Designing a minibinder against a Sphingomonas antitoxin Xre/MbcA/ParS-like toxin-binding domain-containing protein

The target sequence is: MTSSLIDQIENFLGQHSMSPITFGRKALGDPHFVRDLRGGRDVRLSTVERVKEFMEGYRADQPPFVKQPRRHRRTAPGMATA

The starting binder, a helical protein of 77 residues, is: PFDEILAIYEEVGEIDSDLEELGEDLRENPHKYSAKDLLEFFEEEVDFVLAQKGELYSEEEKQEFREGKERIKEIVQ

Structure prediction before any mutation:
Amino acid sequence: MTSSLIDQIENFLGQHSMSPITFGRKALGDPHFVRDLRGGRDVRLSTVERVKEFMEGYRADQPPFVKQPRRHRRTAPGMATA
Amino acid sequence: PFDEILAIYEEVGEIDSDLEELGEDLRENPHKYSAKDLLEFFEEEVDFVLAQKGELYSEEEKQEFREGKERIKEIVQ
Repeated sequence: MTSSLIDQIENFLGQHSMSPITFGRKALGDPHFVRDLRGGRDVRLSTVERVKEFMEGYRADQPPFVKQPRRHRRTAPGMATA
Repeated sequence: PFDEILAIYEEVGEIDSDLEELGEDLRENPHKYSAKDLLEFFEEEVDFVLAQKGELYSEEEKQEFREGKERIKEIVQ
């Protein structure tokens, strides 16, 4: 049985602990993509292909998320209180 | 309000690579998304991180996520 694109994406999100926002951004540069797809939006065949290629290329080489060590920033960006 | 929101992305992005990258993309495309979009993206990402990956972060880092979300909410409203 072949899963639909949205089913494949939902499984990918759970498998990699990836947010819908991050998925849309990384796969297509479109943070709304997963939300729109869940809402029944039509998707171009080329977009389906790009998304599938992203998932195939992603799976083995990357942790789902890497926490960055804390840097030195603890105050408001660019300005300390005068 | 975009500059203020993107500054918060940058600050919190110091501890979360996905937010850092998102903020960079948004900064490179300043007219592509509304301020409400920026809030939605930040909120969804933070809520996801706290719910699904919270154990990777200290309580101080979790508070930074929550404060960043609240700061953007105040800017957008």

The site on the target includes a stretch from S17 to R35, much of it helical, and a loop rich in proline and basic residues from about D61 to R73. Every structure and binding outcome here is a computational prediction, not a measurement. Each trial mutates the binder and compares it with the baseline, the best design so far.

Does E21→M/E60→R compromise recognition of the target? No, predicted recognition is about the same, and the baseline stays. In helix 2, binder E21 forms salt bridges with target R25 and K26, whereas the uncharged methionine only grazes R25. In helix 4, binder E60 scarcely reaches target R74, and arginine finds no steady partner. The salt bridges from position 21 appear dispensable in this setting.

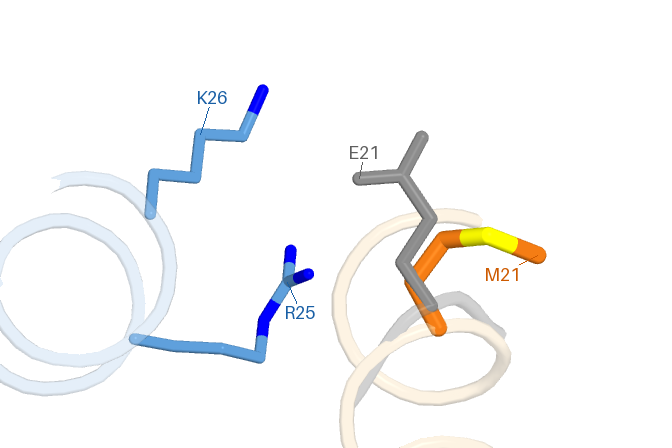
E21→M beside target R25 and K26, with the old side chain in gray, the new one in orange and target residues in blue. Only one of the repeated predictions is pictured each time, with dashes for its possible hydrogen bonds; a bond that most other predictions lack is treated as absent in the text.

Would E14→M/F41→L/K53→H hurt how the binder sticks? Yes, it is predicted to hurt badly, and the variant is dropped. In the baseline, binder E14 in helix 1 rests against target R73. In helix 3, F41 packs against target I21, P31 and H32, while K53 touches target F65 and hydrogen-bonds to the backbone of target S17. The variant cannot be placed reliably on the target, so there are no new contacts to show which mutation matters.

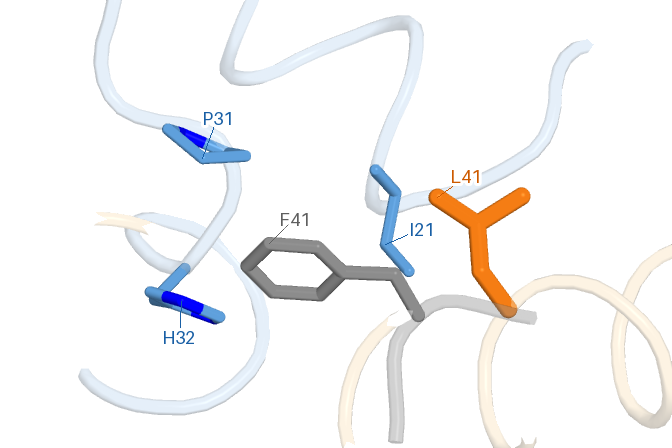
F41→L with target I21, P31 and H32.

Does the D37→S/F48→Y/E60→Y variant bind better or worse than the baseline? Neither, it is predicted to be about the same, and it is not kept. Binder position 37, in helix 3, loses a faint contact with target H32. Further along, F48 lies on target S17, M18 and S19; tyrosine shifts toward P20 and hydrogen-bonds to the M18 backbone. Binder Y60 bonds to target R74. These gains may be offset by losses from binder D18 to target R25 and from binder E45 to target T22.

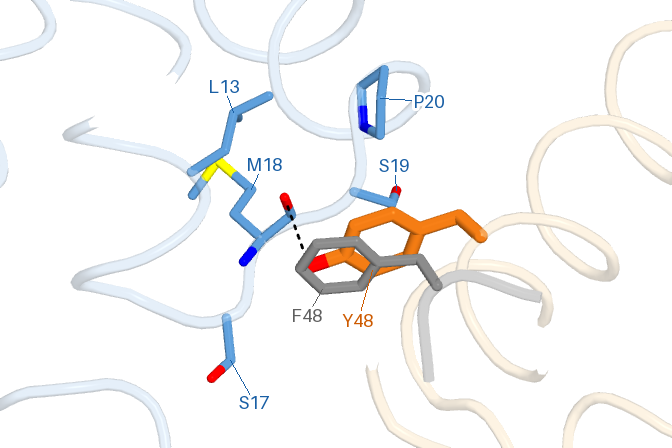
F48→Y with target S17, M18, S19 and P20.

What is the verdict on L22→H/E44→W/Y57→E? It is strongly detrimental in the prediction and is discarded. Binder L22 in helix 2 ordinarily packs against target I21 and R25, E44 against target I21, and the loop residue Y57 against target K67. No trustworthy complex emerges for the variant. Losing nonpolar surface at 22 and 57, or adding bulk at 44, could each contribute.

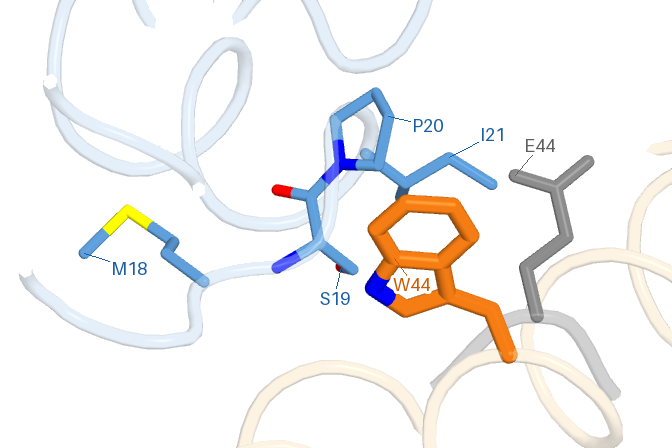
E44→W with target M18, S19, P20 and I21.

Is E11→D/E45→L likely to hurt the interaction? No, it probably stays the same, as does the baseline. Binder position 11 goes from no steady contact to brushing target R73 and R74. In helix 3, binder E45 hydrogen-bonds to the hydroxyls of target S19 and T22. Leucine cannot do that and leans on target I21 instead, while binder D18 picks up a bond to T22. The exchange seems roughly even.

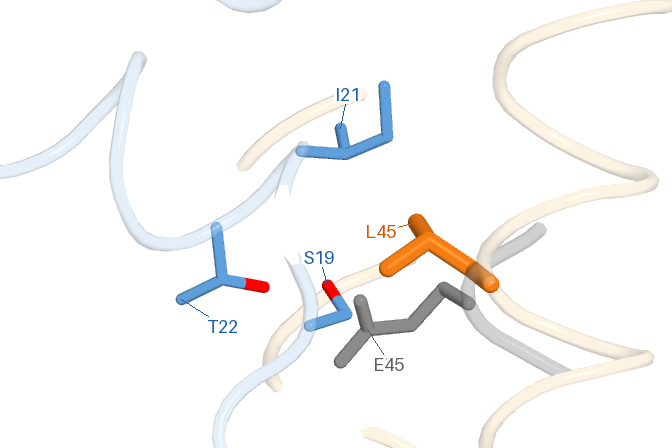
E45→L with target S19, I21 and T22.

After E21→N/L22→Q, how well does the binder bind? Probably less well than before, so the pair is rejected. Binder N21 trades the salt bridges to target R25 and K26 for glancing contacts. Binder Q22 still lies against R25 but no longer packs on target I21. Since methionine at 21 gave up those bridges at no evident cost, the likelier problem is a polar amide replacing leucine beside a nonpolar target residue.

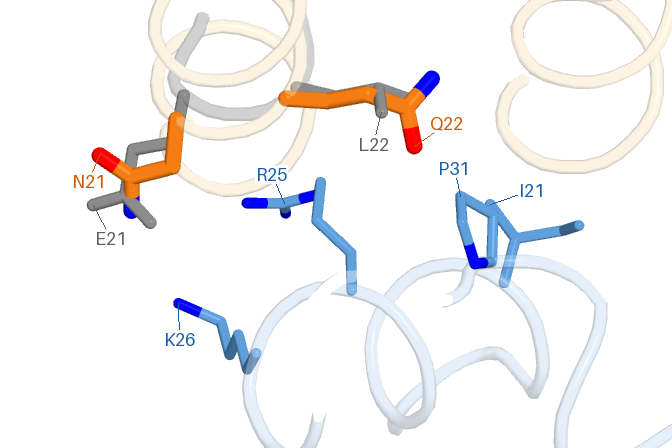
E21→N/L22→Q with target I21, R25, K26 and P31.

Does D16→N/E40→Y compromise recognition? No, predicted recognition improves, and this becomes the baseline. The binder's loop residue 16 merely loses a faint contact with target Q68. In helix 3, E40 gives up its salt bridge with target R35, and tyrosine packs against target I21, H32 and R35. A broad ring against histidine and arginine plausibly offers more than an exposed ion pair, though the two mutations are not separated here.

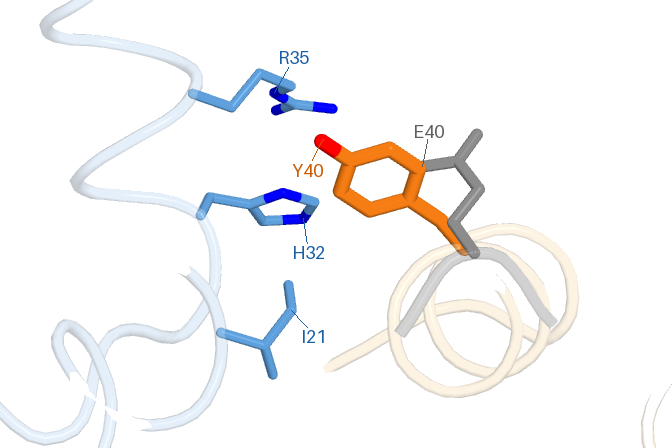
E40→Y with target I21, H32 and R35.

Would E44→L/K53→R/E60→W hurt how the binder sticks? Yes, it is predicted to hurt, and the baseline stands. Binder L44 packs against target I21, as the glutamate does. Binder R53 keeps the hydrogen bond to the target S17 backbone but moves its packing from S17 to P64. Position 60 has no steady partner before or after. These small shifts do not explain the decline.

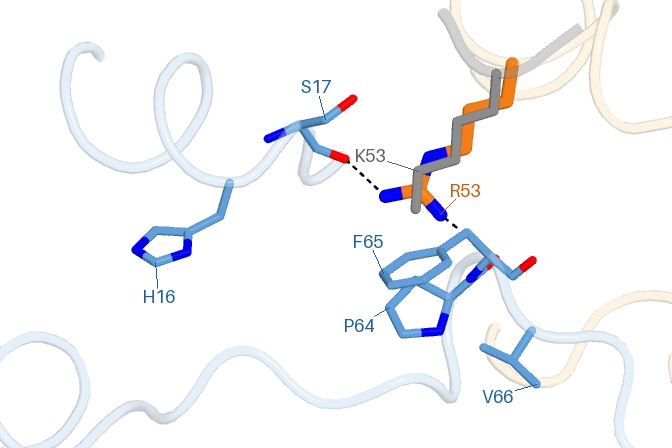
K53→R with target S17, P64 and F65.

Does the S17→R/F41→L variant bind better or worse? Better, according to the prediction, and both mutations carry forward. At the start of helix 2, binder S17 only skims target F65, while the longer arginine packs against target Q68. Binder L41 keeps the phenylalanine's partners, target I21, P31 and H32. Nearby, binder L22 settles onto I21 as Y40 leaves it, and binder D25 meets target R25. A smaller side chain at 41 may let the surfaces nest more closely. F41→L also appeared in the trio with E14→M and K53→H, so that result cannot mean leucine is always unsuitable here.

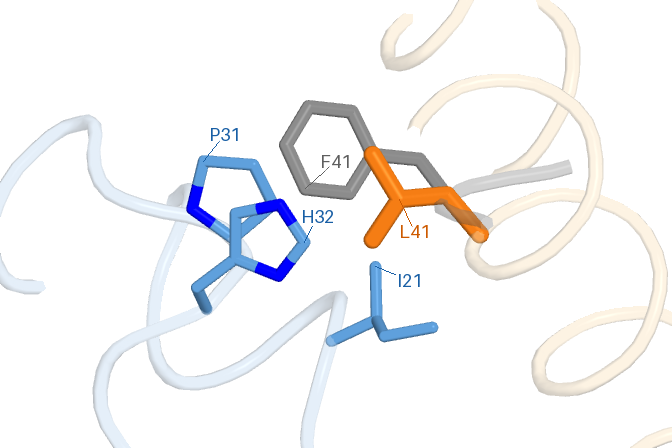
F41→L with target I21, P31 and H32.

What is the verdict on E44→F/E60→D? It is neutral in the prediction and is not adopted. Binder F44 extends the contact with target I21 to include P20, and position 60 remains out of steady contact. There seems to be room for a ring at 44, but the extra packing brings no evident benefit.

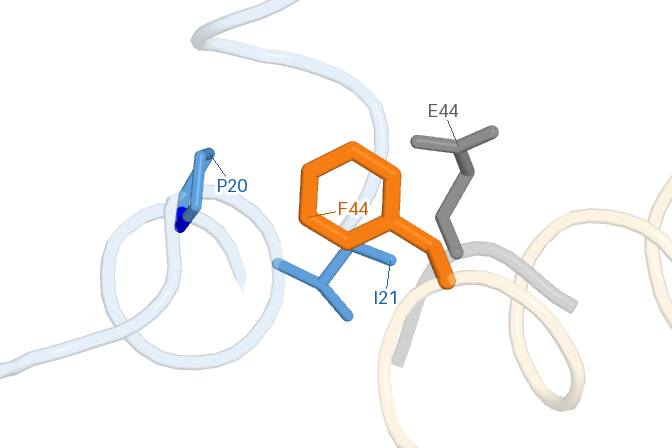
E44→F with target P20 and I21.

Is D37→E/Y40→E likely to hurt the interaction? Yes, it likely does, and the baseline is retained. Binder D37 currently hydrogen-bonds to target H32, and Y40 packs against H32 and target R35. Neither glutamate makes a steady contact, so even the original salt bridge from position 40 fails to return. This supports the value of the tyrosine, although the lost bond at 37 may share the blame.

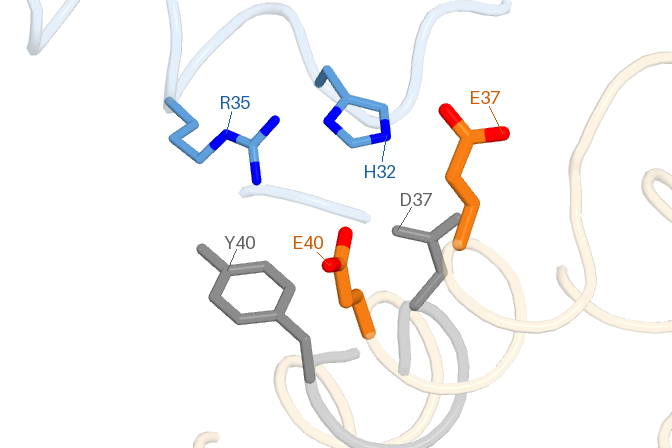
D37→E/Y40→E with target H32 and R35.

After E14→S/F48→M, how well does the binder bind? Probably less well, so neither mutation is kept. Binder E14 only brushes the target loop from Q68 to R71, whereas serine hydrogen-bonds to R70 and the R71 backbone and touches H72. Binder M48 contacts target S19 and P20 but gives up the phenylalanine's hold on target S17 and M18. New bonds to a presumably mobile loop may be poor compensation for the flat ring at 48 or the negative charge at 14.

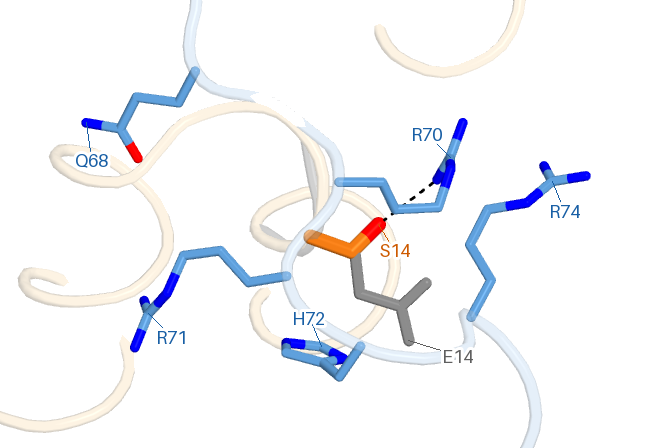
E14→S with target Q68, R70, R71 and H72.

Does D37→N/E44→D/F48→Y compromise recognition? Yes, predicted recognition falls sharply, and the variant is set aside. Binder N37 touches target H32 without the former hydrogen bond. The shorter D44 leaves target I21 for a salt bridge with R35, and Y48 bonds to the backbone of target S17 and M18. Meanwhile binder L22 loses target I21 and R25, and binder D25 also loses R25. The new polar contacts appear to come at the expense of central packing.

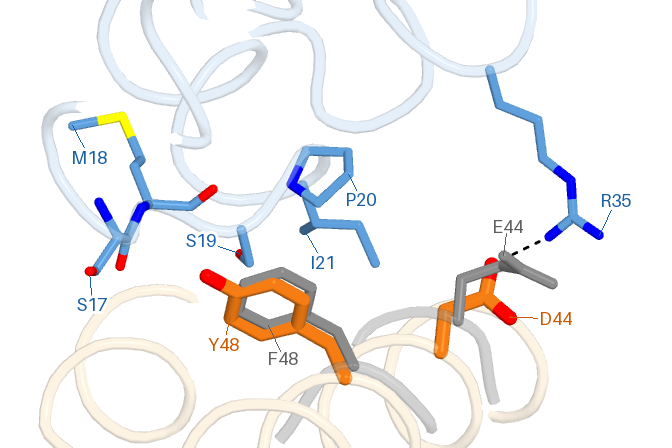
E44→D/F48→Y with target S17, M18, S19, P20, I21 and R35.

Would I15→N/Y57→D hurt how the binder sticks? Yes, it is predicted to hurt, and the baseline holds. Binder I15 in helix 1 packs against target R70, which asparagine hardly reaches. Binder Y57 lies against target F65 and K67, while aspartate has no steady contact. Binder K53 also lets go of target S17 and F65. The two large side chains probably provide a surface for the target loop that short polar ones cannot.

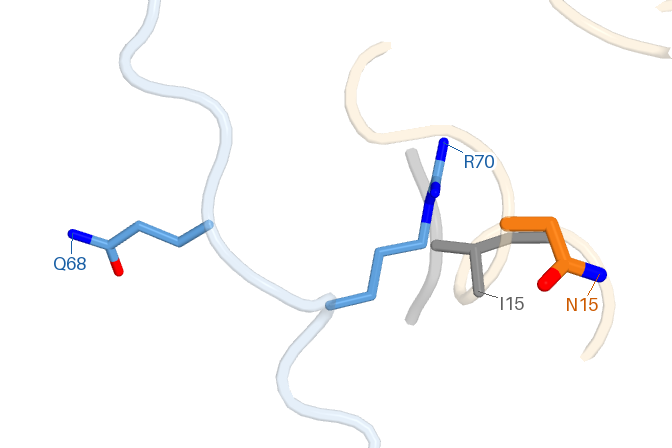
I15→N with target Q68 and R70.

Does the E45→I/L56→Y/E64→A variant bind better or worse? Far worse in the prediction, so it goes no further. Binder I45 exchanges hydrogen bonds to target S19 and T22 for contact with I21. At the end of helix 3, binder L56 packs against target F65 and bonds through its backbone to K67, whereas tyrosine only grazes target R70. Binder A64 loses the salt bridge to R70. The whole binder shifts, and its L22 comes off target I21. Leucine at 45 was tolerated without the same hydrogen bonds, so their loss alone is an unlikely explanation.

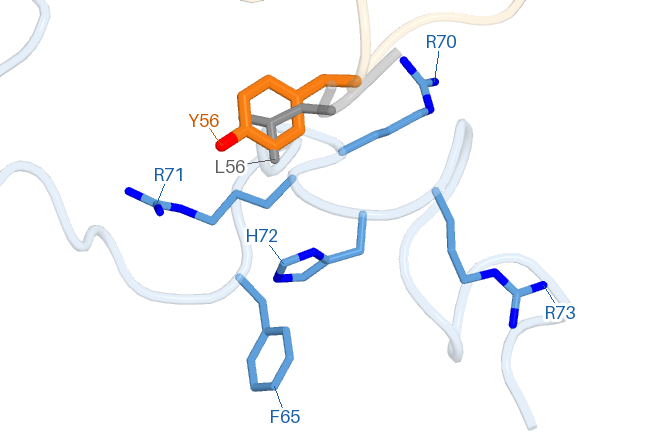
L56→Y with target F65, R70, R71, H72 and R73.

What is the verdict on E20→R/K53→Q/L56→N? It is beneficial in the prediction and becomes the baseline. Binder position 20, in helix 2, loses its salt bridge with target R71. Q53 releases target S17 but stays against F65, and N56 also keeps F65 while losing the backbone bond to target K67. Binder E14 gains a salt bridge with target R73, binder I15 moves from target R70 to K67, and binder E64 loses R70. The target loop may be finding a more comfortable arrangement, but the contacts do not single out a cause.

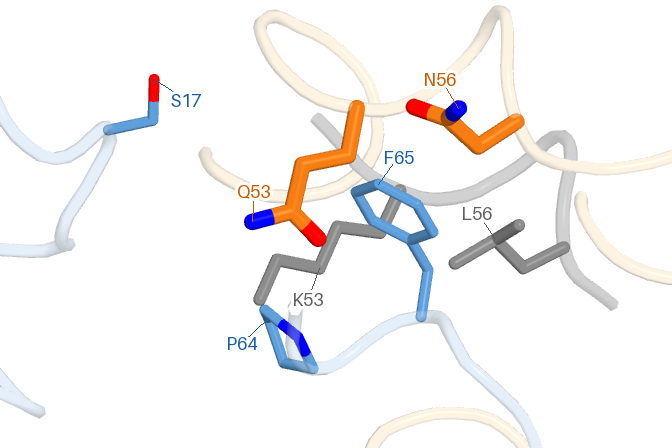
K53→Q/L56→N with target S17, P64 and F65.

Is F48→Y/Q53→E likely to hurt the interaction? Yes, it likely does, and it is not kept. Binder Y48 retains its packing, adds target P20 and hydrogen-bonds to the backbone of target S17 and M18. Binder E53 has only a light touch on target F65, where glutamine packs. Tyrosine at 48 appeared in a neutral trial earlier, which casts more suspicion on a negative charge beside the F65 ring.

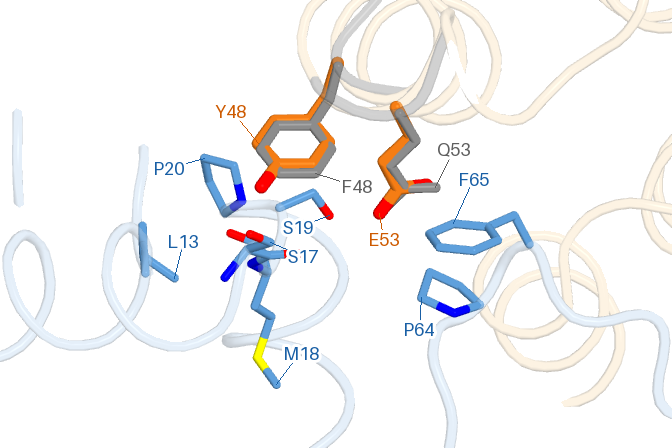
F48→Y/Q53→E with target S17, M18, S19, P20 and F65.

After D37→S/N56→Y, how well does the binder bind? Probably less well, leaving the baseline unchanged. Binder position 37 loses only a slight contact with target H32. Binder Y56 leaves target F65 and just skims K67, while binder E14 and I15 lose target R73 and K67 respectively. Serine at 37 was tolerated earlier, and both variants with tyrosine at 56 lose its F65 contact, suggesting that this ring fits poorly against the loop.

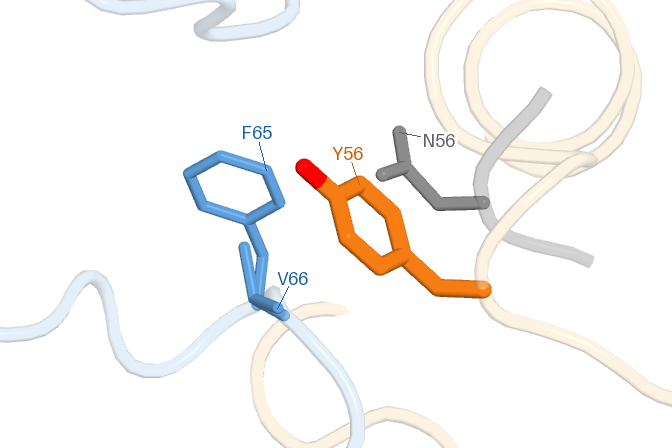
N56→Y with target F65 and V66.

The best design overall carries D16→N/S17→R/E20→R/E40→Y/F41→L/K53→Q/L56→N. It is predicted to bind far better than the starting binder, with a confidently modelled interface. Its sequence is: PFDEILAIYEEVGEINRDLRELGEDLRENPHKYSAKDLLYLFEEEVDFVLAQQGENYSEEEKQEFREGKERIKEIVQ

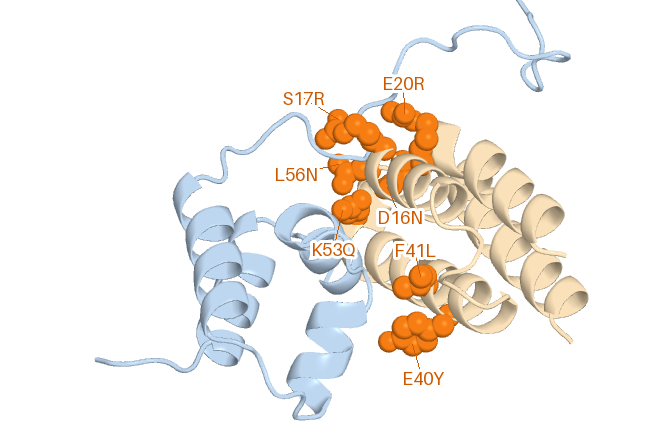
The final complex, with the target in pale blue, the binder in pale orange and side chains that differ from the start as orange spheres.

The predictions favor a binder that covers target I21, P31 and H32 with nonpolar side chains, here leucines at 22 and 41, and sets an aromatic ring at 40 against target H32 and R35. They favor phenylalanine at 48 over target S17 to S19; tyrosine adds hydrogen bonds there but appears in no improved variant. Acidic binder residues 18, 21 and 25 complement target R25 and K26, and binder E45 pairs with target S19 and T22, although 21 and 45 each tolerate a nonpolar replacement.

Along the target loop, the favored arrangement places neutral amides at binder 53 and 56 and tyrosine at 57 around F65. Binder N16 and R17 meet target P64, and binder I15 rests on target K67. Glutamates at binder 14 and 61 face the loop's positive charges.

The predictions argue against polar residues at binder 22, acids at 40, 53 or 57, tyrosine at 56, and shortening 15 or 44 to small polar side chains. Because the mutations come in groups, these preferences are inferences. Across them, added hydrogen bonds or salt bridges are not enough on their own, and the favored designs keep target I21 and F65 covered.